# Nanobody substitutions against a PPPDE domain-containing protein

The target was a PPPDE domain-containing protein from Aspergillaceae.

Target sequence: MPTKAYIAVYIGDPVDFTKYRHTALFFEFPSYSLLMHITGAQGFFEFQKQEDYDPRNSRKLASLIKVDDISDSFTPTSIESIVSTTPIRNGRADRDWNCHNWVGEALNRLIEAGSLEFSKREAAVDKMIDICMEARHEE

Starting nanobody, numbered sequentially along the chain: QVQLVESGGGLVQPGGSLRLSCAASRSISSFYRLGWYRQAPGKERESVASHFTGGLIYYADSVKGRFTISRDNAKNTVYLQMNSLKPEDTAVYYCTTVESRGFRRSWGQGTQVTVSS

The predicted pose of the binder on its target:
């Protein structure tokens, strides 16, 4: 049974401006599900995961974007390892780097491992950008 | 708003080369995505090449090995080097950017590339 991979996009907090929208990766494995993302203030991002969490139950979910199925030749542990070890950029030179960058870089690492097709990642990221842009822009 | 101006298009014979430039009105060092799309007559616009933060570069299968996206942050310019051009590459080419903060997307007006004998 393949793994289903998604990008979860959450509405902004405290106000639903585009710059406050948040993204995470969500995986449905055959026997459990896993949400992975980074959280925290700029310069203090940390990796977080939640097992058996369904984004569809959140009132804050703006969209759940299907990326693709990942072959069951890639175990849940291998997928988690690839995603969770994606570098977090908390340096002074990385002031514009945020959760959306982390999501994109994690998907690229899955492509490099052979678990995900690049065209599927590109399409999903385009959709993620469009969903985030549906929020208001701060003037 | 980021203003984008493409240049470098033109008429070229099959097998030839062109270099497209896209001058941005603001710094491109912090953009989430810098990219090139194209649209041929009667066809949908398609992504050709993208450059994301973190060094991720995407090429459409139809152009891999022939096209190279690059950027010069000091000049606020994105480039598309197009080699071994084919008649199927004939299209209007558009530069696009997505800002890292707020994901604001901008498009240029486009530059025509025609590959014909």
């Amino acid at each position: 049974m393949p793994t289903k991979a998604y990008i979860a996009v959450y509405i902004g907090d405290p106000v639903d401006f585009t710059k406050y929208r948040h993204t995470a990766l969500f995986f449905e494995f055959p026997s459990y599900s896993l949400l992975m993302h980074i959280t925290g203030a700029q310069g203090f991002f940390e990796f977080q995961k939640q097992e058996d969490y369904d984004p569809r139950n959140s009132r804050k979910l703006a969209s759940l974007i299907k990326v693709d199925d990942i072959s069951d030749s890639f175990t849940p542990t291998s997928i988690e390892s690839i995603v969770s070890t994606t570098p977090i950029r908390n340096g002074r030179a990385d002031r514009d780097w945020n959760c959306h960058n982390w999501v994109g870089e994690a998907l690229n690492r899955l492509i490099e491992a052979g678990s995900l097709e690049f065209s599927k990642r590109e399409a999903a990221v385009d959709k993620m950008i469009d969903i985030c842009m549906e929020a208001r822009h701060e003037e | 708003q980021v203003q984008l101006v493409e240049s470098g298009g033109g008429l070229v014979q099959p097998g030839g080369s062109l270099r497209l430039s896209c001058a941005a009105s603001r710094s491109i060092s912090s953009f989430y995505r810098l990219g090139w799309y194209r649209q041929a007559p009667g066809k949908e616009r398609e992504s050709v090449a993208s450059h994301f933060t973190g060094g991720l570069i995407y090429y459409a299968d139809s152009v891999k090995g022939r096209f190279t996206i690059s950027r010069d942050n000091a000049k606020n310019t994105v480039y598309l080097q197009m080699n071994s051009l084919k008649p199927e590459d004939t299209a209007v080419y558009y530069c696009t950017t997505v800002e890292s903060r707020g994901f604001r997307r901008s498009w240029g007006q486009g530059t025509q590339v025609t590959v014909s004998s």

All structures and binding outcomes were computed, and none was tested by experiment.

## CDR3

Gly102Tyr, in CDR3, scored about level with the starting design. The glycine backbone had hydrogen-bonded to target His137, whereas the tyrosine lay against target Lys19. One contact may have compensated for the other, and glycine was retained.

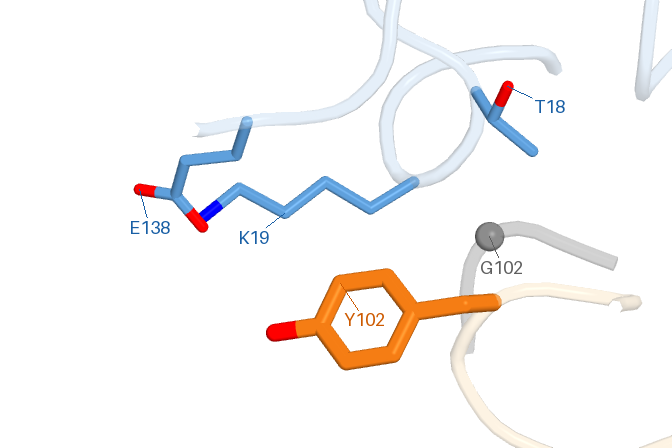
Gly102Tyr near target Thr18, Lys19 and Glu138, with the old side chain in gray, the new one in orange and target residues in blue. Only one of the repeated predictions is pictured each time, with dashes for its possible hydrogen bonds; some don't hold up in repeat predictions, and the text doesn't count them.

Phe103Ser was predicted to diminish binding and was discarded. The CDR3 phenylalanine had rested on a largely nonpolar helical patch formed by target His100, Met128, Ile129, Cys132 and Met133. The mutant could not be placed reliably, probably because a small, polar serine cannot cover that surface.

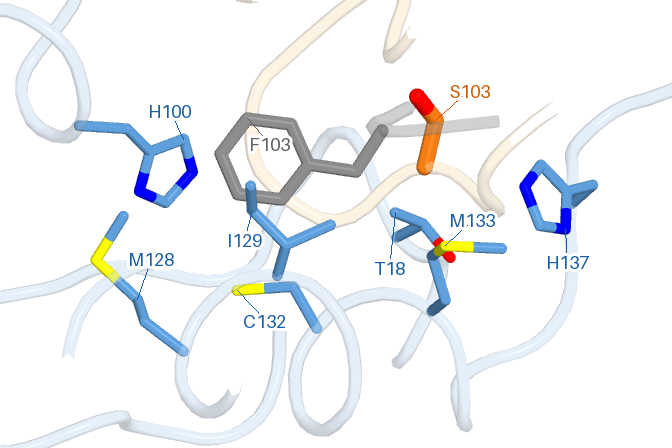
Phe103Ser, laid onto the earlier design's pose, with target His100, Met128, Ile129, Cys132 and Met133.

## CDR2

Gly54Arg underperformed in silico and was not kept. This CDR2 glycine had only grazed target Arg89 and Glu105, and the mutant gave no dependable pose. A long side chain may have lacked room there, or the loop may have needed glycine's backbone flexibility.

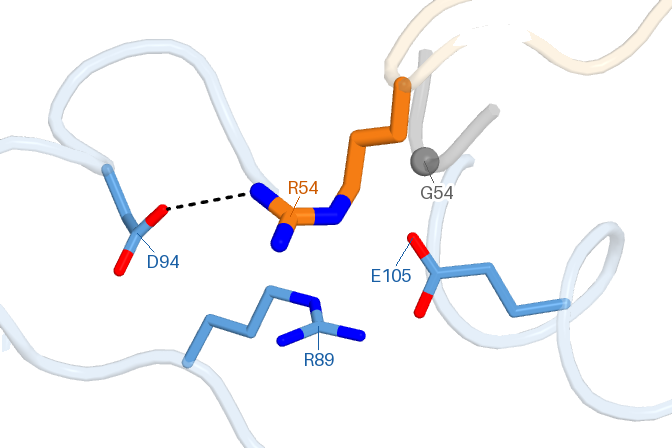
Gly54Arg with target Arg89, Asp94 and Glu105.

Tyr58Ile produced a large predicted gain and became the working design. The tyrosine had packed against target Phe118, while the isoleucine reached both Phe118 and Asn108. Binder framework residue Ser47 also gained contact with Phe118 and a hydrogen bond to target Glu122. The compact, branched side chain plausibly let this face of the nanobody settle more snugly. The gain came even though binder Arg33 now lay near the like-charged target Arg121 and binder Ser30 no longer packed against target Asp96.

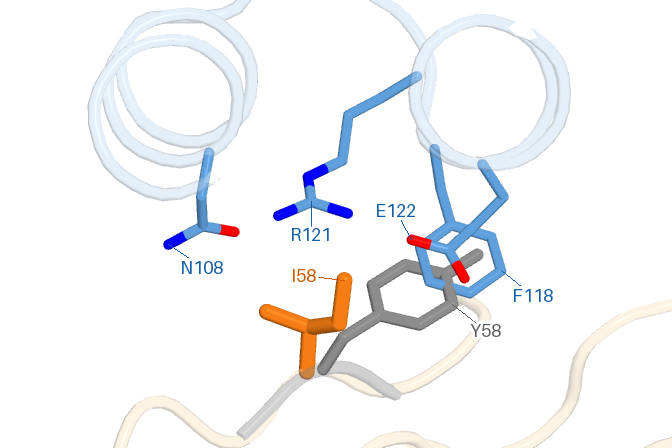
Tyr58Ile with target Asn108, Phe118, Arg121 and Glu122, the old binder laid onto the new pose.

Gly54Ser scored far below the working design and was dropped. In that design, the glycine backbone hydrogen-bonded to target Arg89. Serine instead leaned on Arg89 and hydrogen-bonded to target Glu105, while binder Thr53 lost contact with target Trp97. Together with the arginine mutant, this suggested that even a small side chain disturbed the fit of the loop.

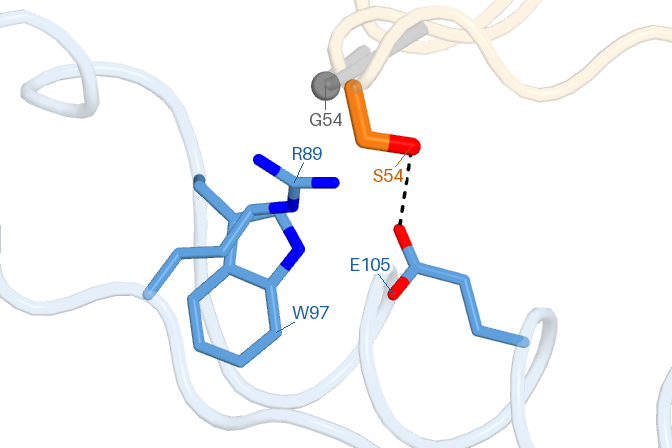
Gly54Ser with target Arg89, Trp97 and Glu105.

Ser50Thr gave a predicted loss, so serine stayed. It had only brushed target Glu122, and threonine made no persistent contact. Other interactions disappeared, however: the hydrogen bonds from binder Ser30 to target Asp96 and from binder Gly54 to target Arg89, and the packing of binder Thr53 on target Trp97. The added methyl group may have shifted the loops.

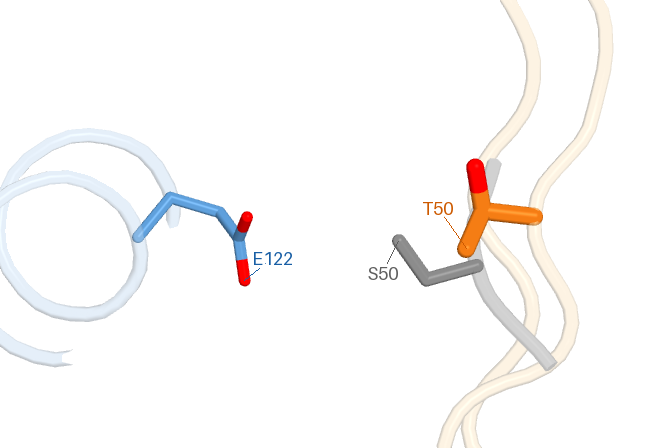
Ser50Thr with target Glu122.

Tyr59Arg outperformed the working design in silico and was carried forward alongside Ile58. Both tyrosine and arginine made only glancing contact with target Phe118 from this CDR2 position, so the contacts did not explain the improvement.

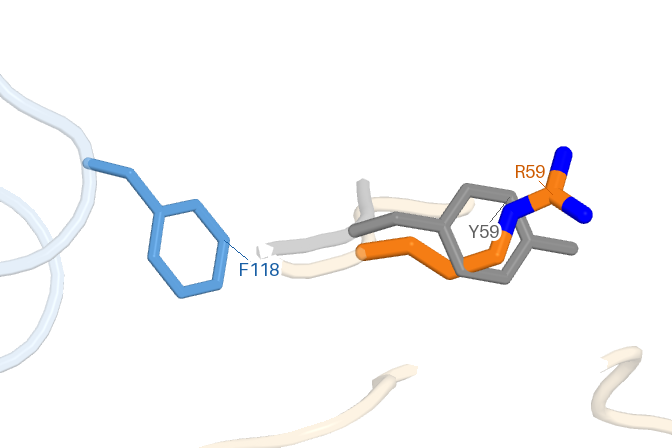
Tyr59Arg with target Phe118.

Leu56Pro was predicted to diminish binding sharply and was rejected. Leucine had packed against Glu105 and Asn108 on a target helix, but proline scarcely reached Asn108, and binder Thr53 came away from target Asp96 and Trp97. Binder Ser50 gained a hydrogen bond to target Glu122 and binder Arg33 moved away from target Arg121, without making up the deficit. Proline's short ring and restricted backbone probably distorted CDR2.

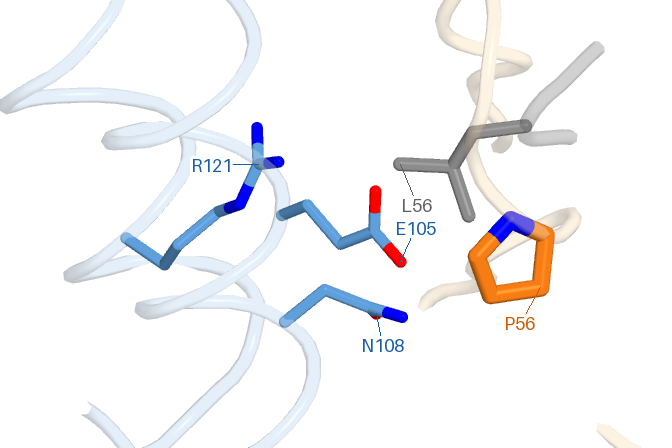
Leu56Pro with target Glu105, Asn108 and Arg121.

## CDR1

Arg33Gln was predicted to boost binding and joined the working design. The CDR1 arginine had formed salt bridges with target Glu122 and Asp126 but also sat close to the positive target Arg121. Glutamine only skimmed target Asp126 and Ile129. In CDR3, binder Phe103 gained contact with target Thr18, while binder Arg105 lost its salt bridge to target Asp130. Relief from charge repulsion, or from crowding by the long arginine, may have outweighed the lost ion pairs.

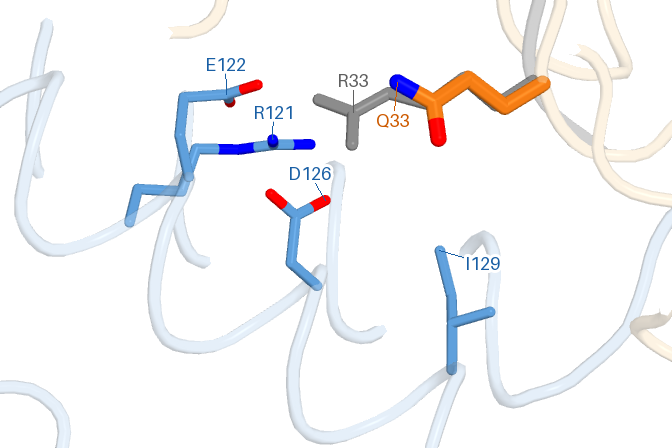
Arg33Gln with target Arg121, Glu122, Asp126 and Ile129.

Tyr32Asn caused a large predicted loss and was not adopted. The tyrosine had hydrogen-bonded to the backbone of target His100 and packed against His100, Asn101 and Ile129. With asparagine, the modelled placement became uncertain. The shorter amide presumably could neither fill the space between these helical residues nor reach the same backbone partner.

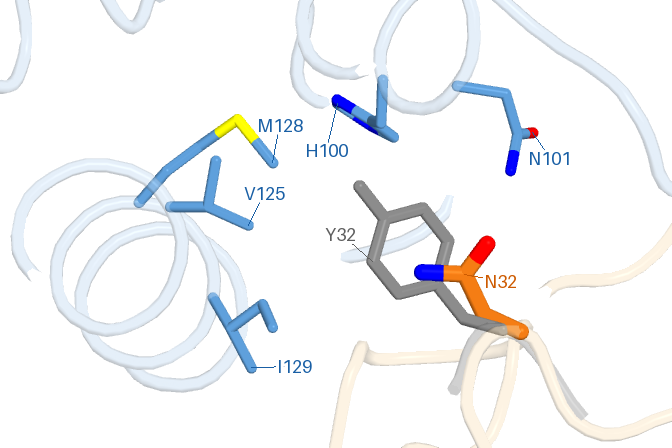
Tyr32Asn, laid onto the earlier design's pose, with target His100, Asn101, Val125, Met128 and Ile129.

## Contacts across the three loops

Ile58Gln, in CDR2, scored below the working design, which kept its isoleucine. Glutamine preserved the packing against target Asn108, Phe118 and Arg121 and added a hydrogen bond to Asn108, but binder Phe103 lost contact with target Met133. The new bond apparently did not repay the cost of putting a polar amide against the Phe118 ring.

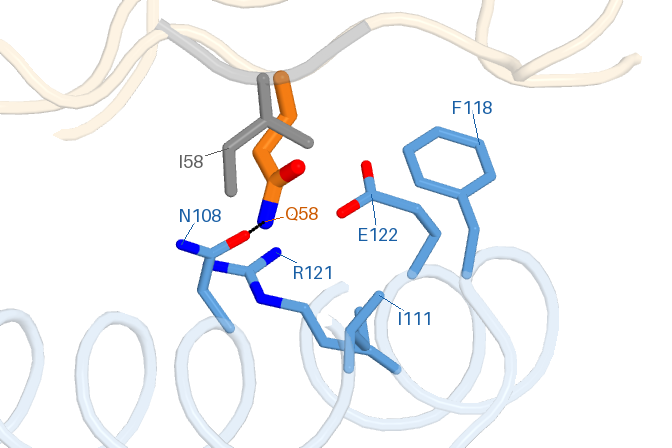
Ile58Gln with target Asn108, Ile111, Phe118, Arg121 and Glu122.

Gly102Arg left predicted binding essentially unchanged and was not carried forward. The CDR3 backbone hydrogen bond to target His137 gave way to faint contacts with target Thr18, Met133, His137 and Glu138. As with tyrosine earlier, the position accepted a large side chain without benefit, suggesting that it lay at a permissive edge of the interface.

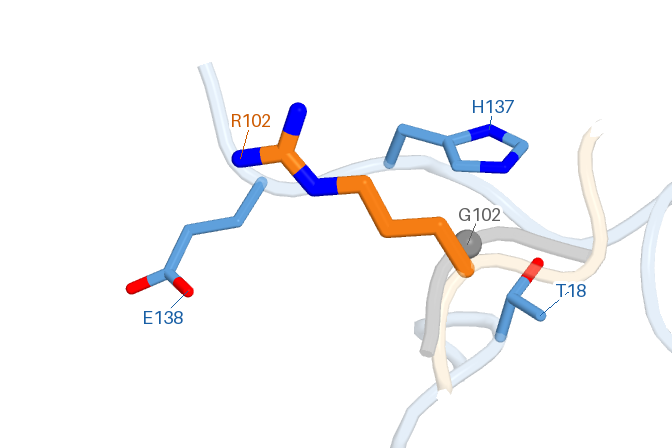
Gly102Arg with target Thr18, His137 and Glu138.

Gln33Asp underperformed heavily in silico, and glutamine remained in CDR1. It had touched target Asp126 and Ile129 only lightly, yet its replacement left no trustworthy pose. Aspartate would have put a negative charge beside Asp126, a likely source of repulsion. The neutral residue thus fared better than either charged one, perhaps because this part of the target carries charges of both signs.

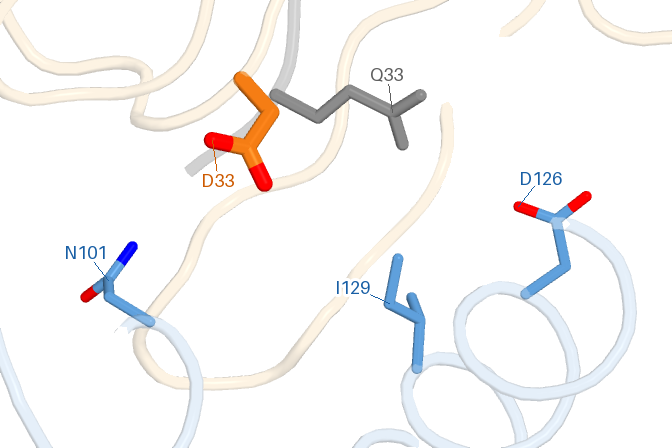
Gln33Asp, laid onto the earlier design's pose, with target Asn101, Asp126 and Ile129.

A predicted loss followed Ser30Gly, which was set aside. The CDR1 serine had hydrogen-bonded to Asp96 in a target loop, and glycine, lacking the hydroxyl, hardly touched it. Binder Thr53 also lost its hydrogen bond to target Asn101, binder Ser100 its packing on Asp96, and binder Gly102 its backbone bond to target His137. The serine may therefore have helped hold all three loops in position.

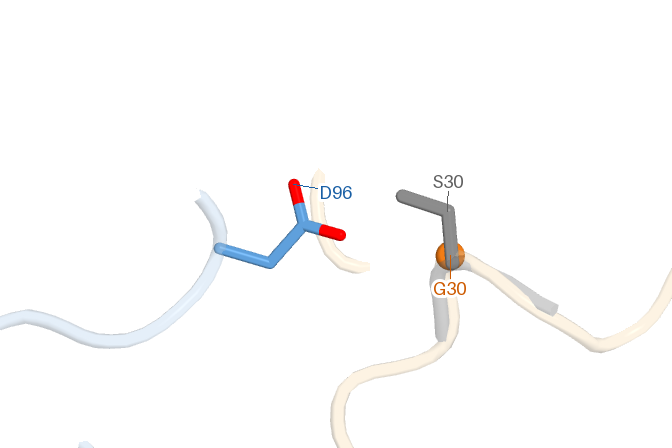
Ser30Gly with target Asp96.

Ile58Phe fell far below the working design in predicted binding and was discarded. Isoleucine had fitted against target Asn108, Phe118 and Arg121, whereas the mutant yielded no convincing complex. Since the original tyrosine had also scored far below isoleucine, hydrophobicity alone seemed insufficient, and an aromatic ring was probably too bulky or the wrong shape for the site.

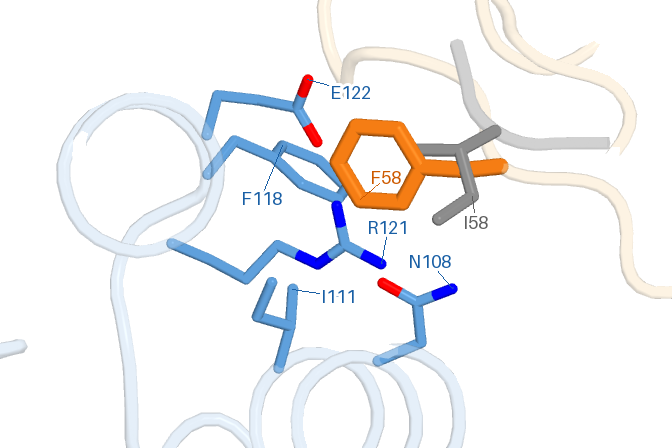
Ile58Phe with target Asn108, Ile111, Phe118, Arg121 and Glu122.

Phe103Thr was predicted to diminish binding greatly, so phenylalanine was kept in CDR3. Its ring had spanned target Thr18, His100, Ile129, Cys132 and Met133, and with threonine the nanobody's position could not be established. Like serine, threonine was probably too small and polar to cover this patch, despite its methyl group.

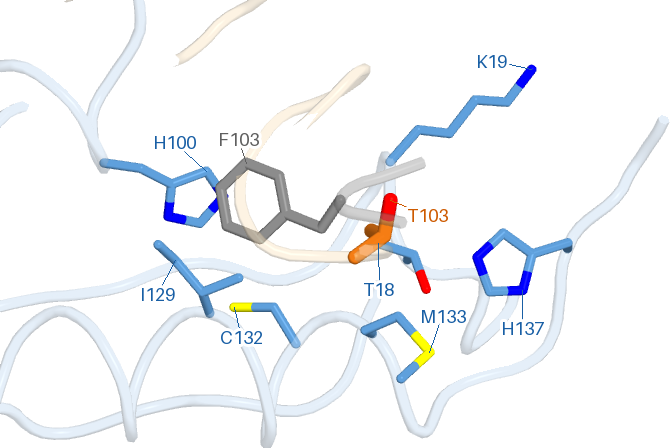
Phe103Thr, laid onto the earlier design's pose, with target Thr18, His100, Ile129, Cys132 and Met133.

Arg101Ser scored on a par with the working design, which stayed as it was. The CDR3 arginine had formed a salt bridge with target Asp96, while serine made only fleeting contact with target Thr18 and Lys19. The salt bridge evidently added little in the model, possibly because an exposed ion pair competes with water.

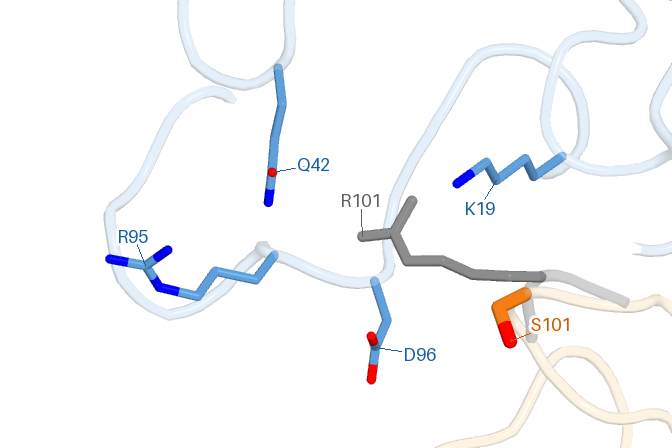
Arg101Ser with target Lys19, Gln42, Arg95 and Asp96.

## The assembled interface

The best design combined Tyr58Ile, Tyr59Arg and Arg33Gln. It scored far above the starting nanobody, and its interface was predicted with confidence.

Final sequence: QVQLVESGGGLVQPGGSLRLSCAASRSISSFYQLGWYRQAPGKERESVASHFTGGLIIRADSVKGRFTISRDNAKNTVYLQMNSLKPEDTAVYYCTTVESRGFRRSWGQGTQVTVSS

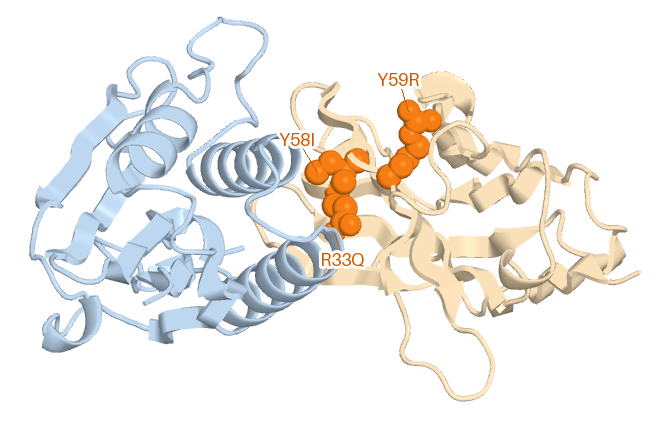
The whole final complex, with the target in pale blue, the binder in pale orange and the side chains that differ from the start as orange spheres.

The predictions favored two aromatic anchors on the binder: Phe103 over the target patch around Ile129, Cys132 and Met133, and Tyr32 reaching the backbone of target His100. Small polar replacements were disfavored at both. Against target Asn108, Phe118 and Arg121, binder position 58 did best with a branched aliphatic side chain rather than an aromatic ring or an amide. At binder position 33, near target Arg121 and Asp126, neutral glutamine was preferred to arginine and especially to aspartate.

The models also favored keeping the binder's Ser30 hydroxyl for target Asp96, and preserving CDR2 with Ser50, Gly54 and Leu56, avoiding a side chain at 54 or proline at 56. Arginine was preferred at 59 for reasons the contacts did not reveal, while positions 101 and 102 tolerated the substitutions tried. Overall, predicted binding to this target appeared to depend more on well-fitted packing and undisturbed loops than on extra hydrogen bonds or salt bridges.